Nanobody edits against a polyhydroxyalkanoic acid system protein

The site poses a problem of mixed chemistry: a binder has to cover exposed leucines and phenylalanines while accommodating the arginines and acidic side chains beside them, which are costly to pull away from water without a partner. The target is a polyhydroxyalkanoic acid system protein from Betaproteobacteria, and the binder is a nanobody. All structures and binding effects here are computed, and none has been tested by experiment.

Target sequence: MSVITFQRKHGKSESDARAAAENMALQLKKEFDLEYVWDGEVMQFKRPGVSGELTLDKQNVILTIRLGLFLSALRPRIEREVHRFLDENFQA

Starting nanobody: QLQLVESGGGLVQAGGSMRLSCAASGSISGELMGWHRQAPGKQRELVAAIFFSLIYYDDSVKGRFTISRDNTKNTVYLQMNSLKVEDTAVYYCARIDDNSDETIYWGQGTQVTVSS

Numbering runs sequentially along each chain and follows no antibody scheme. Each step edits the template, meaning the best design so far.

Step 1 is L54F/D101L. In the starting nanobody, L54 in CDR2 rests against target F32, L74 and I78, while D101 in CDR3 has no steady partner. Predicted affinity is higher, and both edits enter the template. F54 keeps the leucine's contacts and adds target L71, R77 and E81, and L101 settles on target L69 and F70. The pose shifts: binder F51 and Y56 reach target F70, and binder D98 forms a backbone hydrogen bond with target L69, while binder L32 leaves target L71 and Y56 leaves target A73 and L74. Burial of more nonpolar surface probably helps, though neither edit can be credited alone.

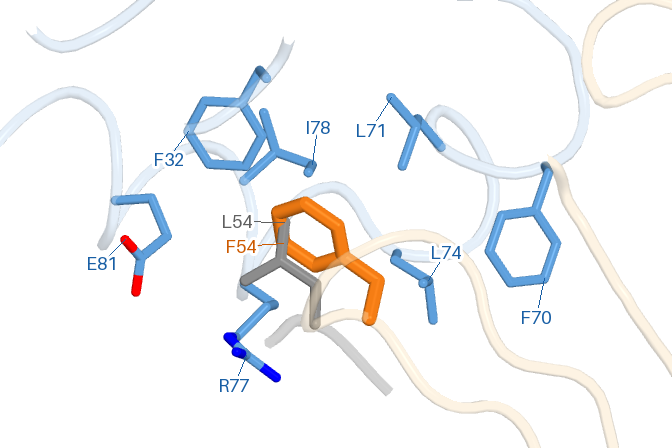
L54F, with the old side chain in gray, the new one in orange, and target residues including F32, L71, L74 and I78 in blue. Each close-up shows one of several predicted models, with close polar atoms joined by dashes; some don't hold up in repeat predictions, and the text doesn't count them.

Step 2 is G30Q in CDR1, where the glycine backbone hydrogen-bonds to target R47. The predicted effect is negative, and G30 stays. Glutamine preserves that bond and also touches and hydrogen-bonds to target D33, so the contacts do not explain the loss.

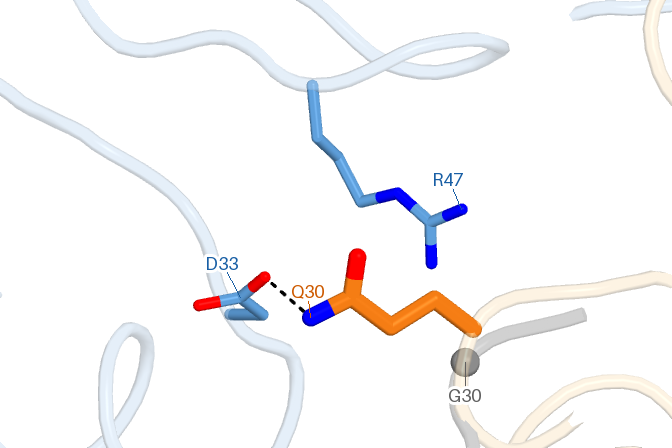
G30Q beside target D33 and R47.

Step 3, F54V, replaces the ring lying among target F32, L71, L74, R77, I78 and E81. Predicted affinity is much lower, and the edit is dropped. The variant cannot be placed reliably on the target. A short, branched valine probably leaves much of the space between these helical residues empty.

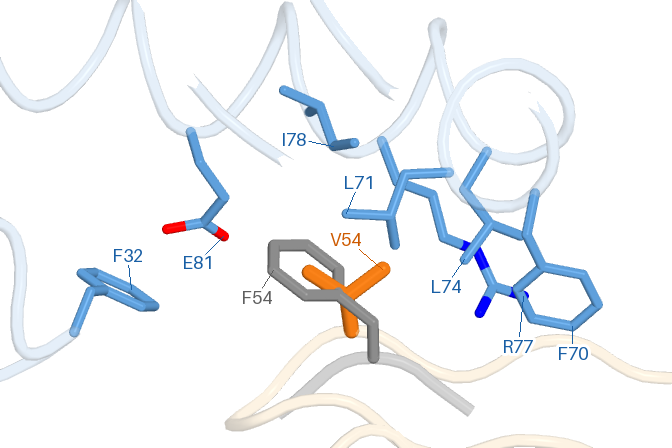
F54V among target F32, L71, L74, R77, I78 and E81.

Step 4 combines L32F/F54Y. Binder L32 in CDR1 touches target F70, and F54 occupies the helical patch just described. The predicted effect is strongly negative, so the template stands. No dependable binding geometry emerges. The larger residue at 32 may crowd target F70, or the tyrosine hydroxyl may be costly to bury, but the pair does not separate these possibilities.

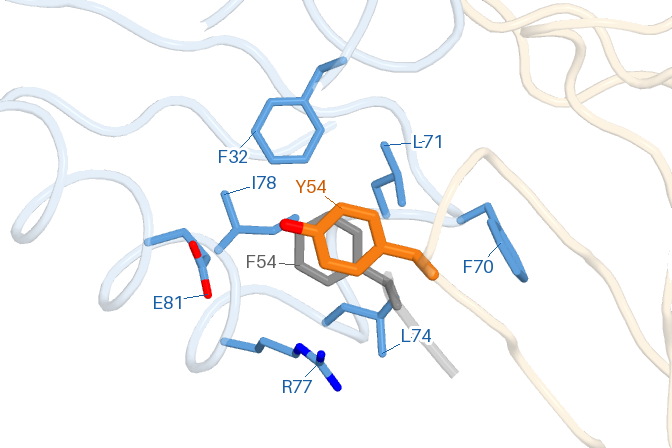
F54Y with target F32, L71, L74, R77 and I78.

Step 5 is L32F/F52D, changing the leucine against target F70 and a CDR2 ring that lies on target F32 and R47. Predicted affinity falls far below the template's, and neither edit is kept. The model finds no convincing pose. Aspartate might seem a natural partner for target R47, but it gives up a broad face that can cover both arginine and phenylalanine. L32F may also contribute.

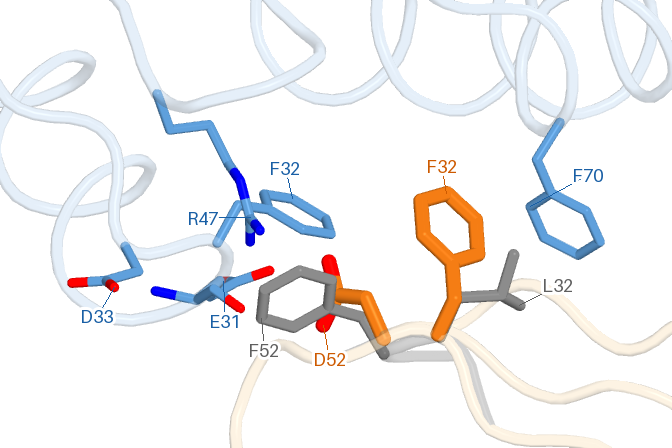
L32F/F52D overlaid on the template's pose, near target F32, R47 and F70.

Step 6, F51Y/F54Y, adds a hydroxyl to each of two CDR2 rings. F51 contacts target R47, F70 and L71, and F54 sits in the helical patch. The result is lower predicted affinity, and both phenylalanines stay. Y51 holds on to target F70 and L71 and trades packing against R47 for a hydrogen bond, while Y54 loses target F32 and E81. The new bond apparently fails to repay the lost packing.

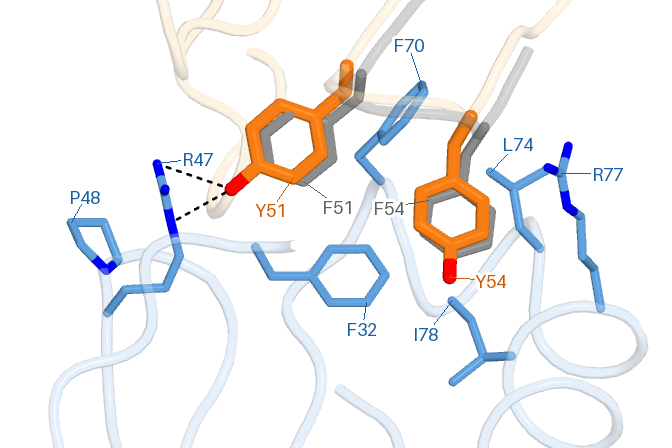
F51Y/F54Y with target F32, R47, F70, L74, R77 and I78.

Step 7 brings F52M/N99H. F52 leans on target F32 and R47, and N99 in CDR3 shares a backbone hydrogen bond with target L69. The predicted effect is large and negative, and the pair is discarded. With the pose uncertain, no new contacts can be read. Flexible methionine may be a poor substitute for a flat ring, or histidine may disturb CDR3.

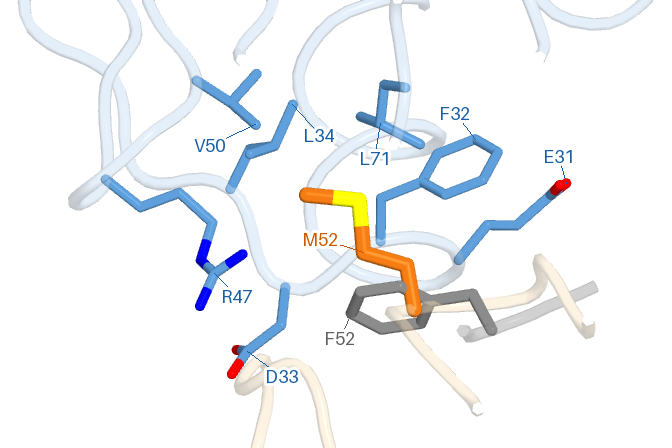
F52M near target E31, F32, D33 and R47.

Step 8 is L32K/F51K. Both original residues touch target F70, and F51 also meets target R47 and L71. Predicted affinity drops sharply, leaving the template as it is. The nanobody has no well-defined placement, plausibly because the lysines bring charge onto a nonpolar surface and close to the positive target R47.

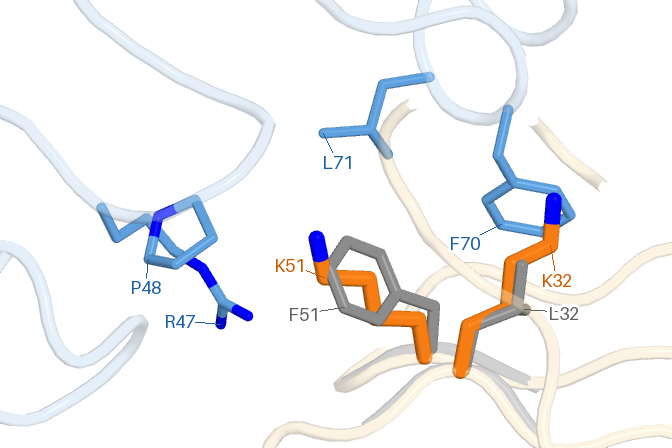
L32K/F51K overlaid on the template's pose, with target R47, P48, F70 and L71.

Step 9 makes the single edit F51D at the ring contacting target R47, F70 and L71. Predicted affinity is far lower, and F51 is retained. Here too the complex is unresolved. Even a charge complementary to target R47 does not replace the ring, which suggests that covering F70 and L71 is central to this position.

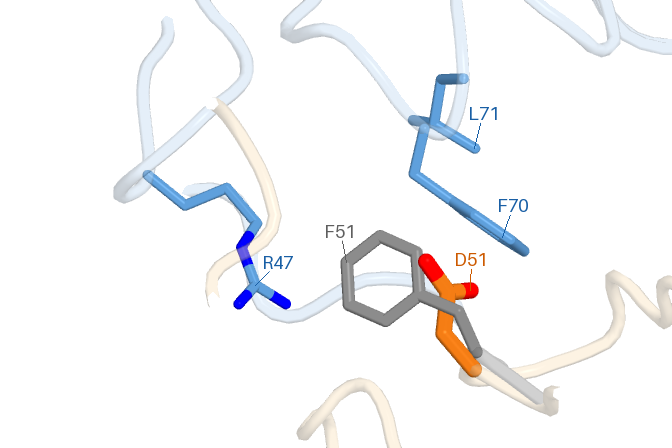
F51D overlaid on the template's pose, with target R47, F70 and L71.

Step 10 is N99L, at the asparagine whose backbone pairs with target L69. The edit has a negative predicted effect and is set aside. Leucine maintains the backbone bond and adds contact with target M1 and G49. These gains do not account for the result, although asparagine may better suit the shape of the loop.

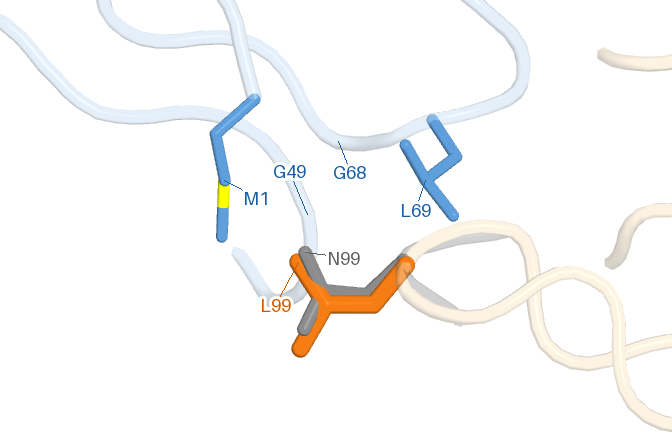
N99L beside target M1, G49, G68 and L69.

Step 11 is I55M/S100D. In the template, I55 in CDR2 has no steady target contact, and S100 in CDR3 only grazes target L69. Predicted affinity is essentially unchanged, and the template is not replaced. M55 just brushes target L74, and D100 remains at the fringe of target L69. Both side chains seem too peripheral to matter much.

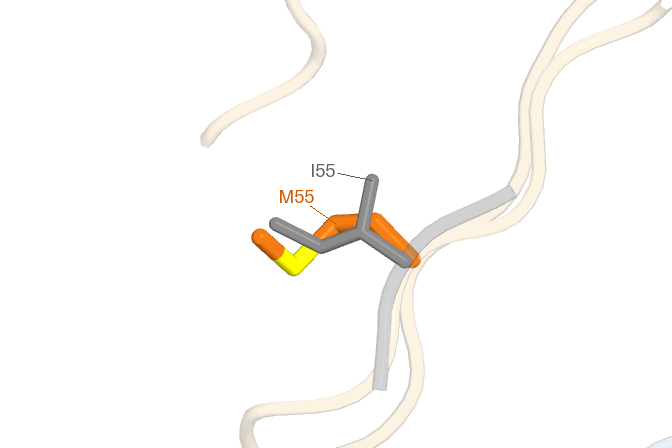
I55M, with no target residue close enough to be drawn.

Step 12, S53R, changes a CDR2 serine that makes only glancing contact with target R77. The predicted effect is positive, and R53 joins the template. The arginine forms salt bridges with target E31 and E81 and lies against target F32. Its length and charge appear to suit this acidic edge well enough to outweigh repulsion from nearby target R84.

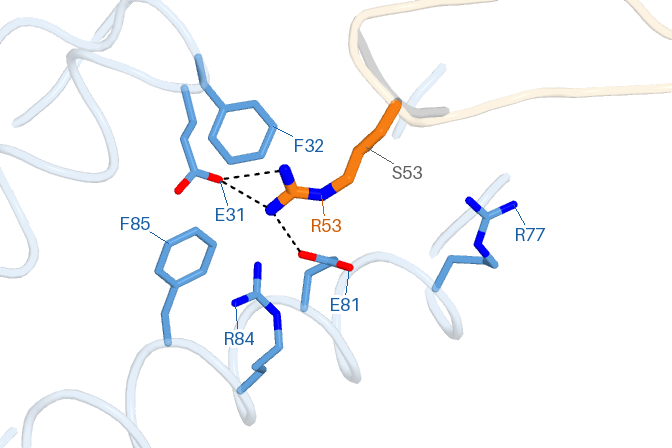
S53R among target E31, F32, R77, E81 and R84.

Step 13 is L32V, at the binder leucine resting on target F70. Predicted affinity is lower, so leucine remains. Valine still touches F70, and the contacts alone offer no explanation. The shorter side chain may cover the ring less snugly.

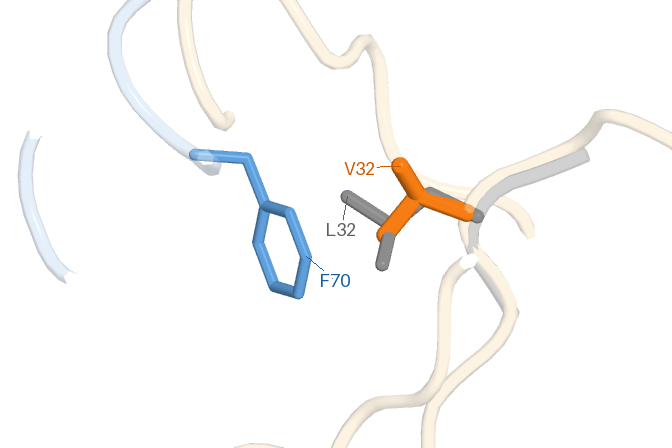
L32V next to target F70.

Step 14 is D98P in CDR3, where the aspartate's backbone now hydrogen-bonds to the backbones of target L69 and F70. Predicted affinity is much higher, and P98 is carried forward. Proline keeps those bonds and nestles against target P48 and G49, while binder N99 gains a hydrogen bond to the G49 backbone. The ring probably holds CDR3 in a suitable shape, and it also removes a charge that had no evident partner.

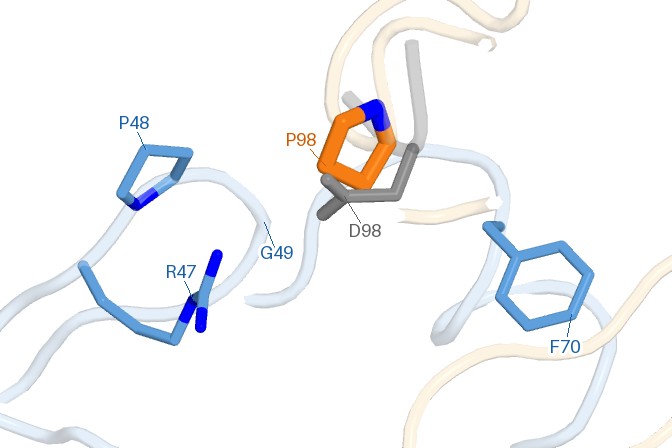
D98P with target R47, P48, G49 and F70.

Step 15 is R53P/N99P. R53 bridges target E31 and E81 and touches F32, while N99 hydrogen-bonds to the backbones of target G49 and L69. The pair has a strongly negative predicted effect and is rejected. No trustworthy pose results. Proline cannot make the salt bridges at 53, and at 99 it lacks both the side-chain amide and the backbone NH. Either loss, or a distorted loop, could be responsible.

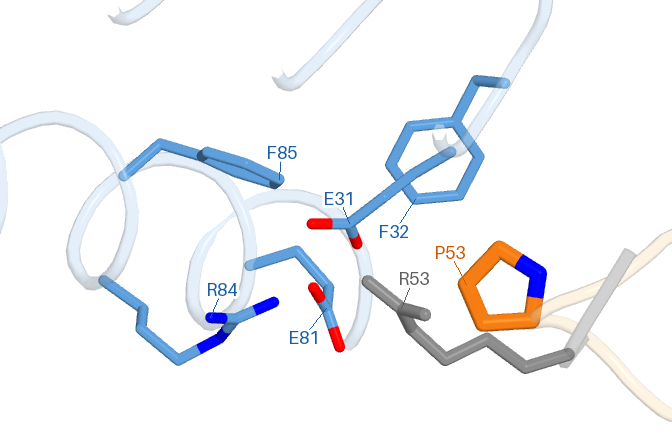
R53P overlaid on the template's pose, with target E31, F32, E81 and R84.

Step 16 is F51Y/F52H. F51 contacts target R47, F70 and L71, and F52 contacts target E31, F32 and R47. Predicted affinity comes out far lower, and the template holds. Y51 stays on target F70 and L71 and hydrogen-bonds to R47 and the P48 backbone, but H52 retains only target F32. As in step 6, added hydrogen bonds seem not to compensate for lost packing, though each edit's share is unknown.

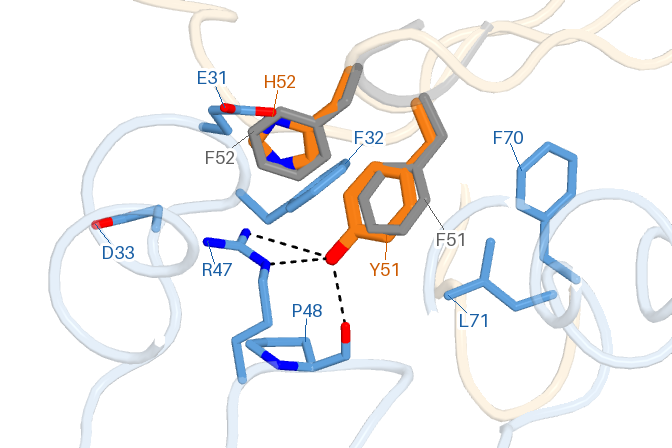
F51Y/F52H with target E31, F32, R47, P48, F70 and L71.

The best design overall carries S53R/L54F/D98P/D101L. Its predicted affinity is much higher than that of the starting nanobody, and its interface is modeled with confidence.

Final nanobody: QLQLVESGGGLVQAGGSMRLSCAASGSISGELMGWHRQAPGKQRELVAAIFFRFIYYDDSVKGRFTISRDNTKNTVYLQMNSLKVEDTAVYYCARIDPNSLETIYWGQGTQVTVSS

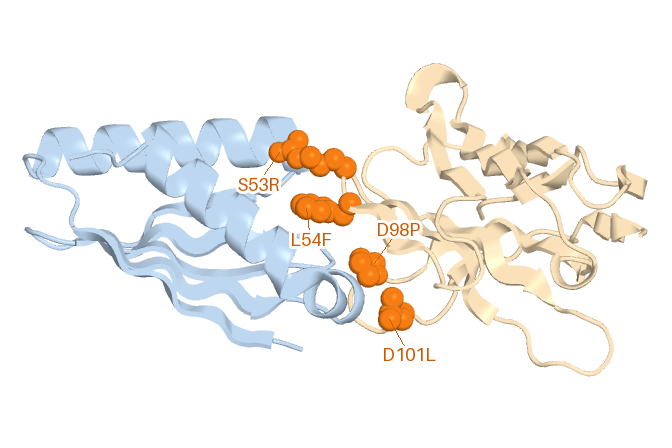
The whole final complex, with the target in pale blue, the binder in pale orange and the side chains that differ from the start as orange spheres.

For this target, the predictions favor an aromatic core in CDR2: binder F51 over target R47, F70 and L71, binder F52 over target E31, F32 and R47, and binder F54 in the helical patch around target F32 and I78. At the edge of that core, a long positive side chain, R53, pairs with target E31 and E81. In CDR3, they favor proline at 98 and asparagine at 99, which together hydrogen-bond to the backbone of target G49, L69 and F70. Binder L101, introduced together with F54, covers target L69 and F70, and binder L32, A49 and Y56 also surround F70. Leucine fares best of the residues tried at 32, and glycine suffices at 30.

The predictions argue against shrinking the CDR2 rings or making them charged or more polar, although much of that evidence comes from paired edits. They also disfavor the proline pair at 53 and 99, where polar bonds would be lost. Extra contacts alone, as with G30Q and N99L, do not ensure higher predicted affinity.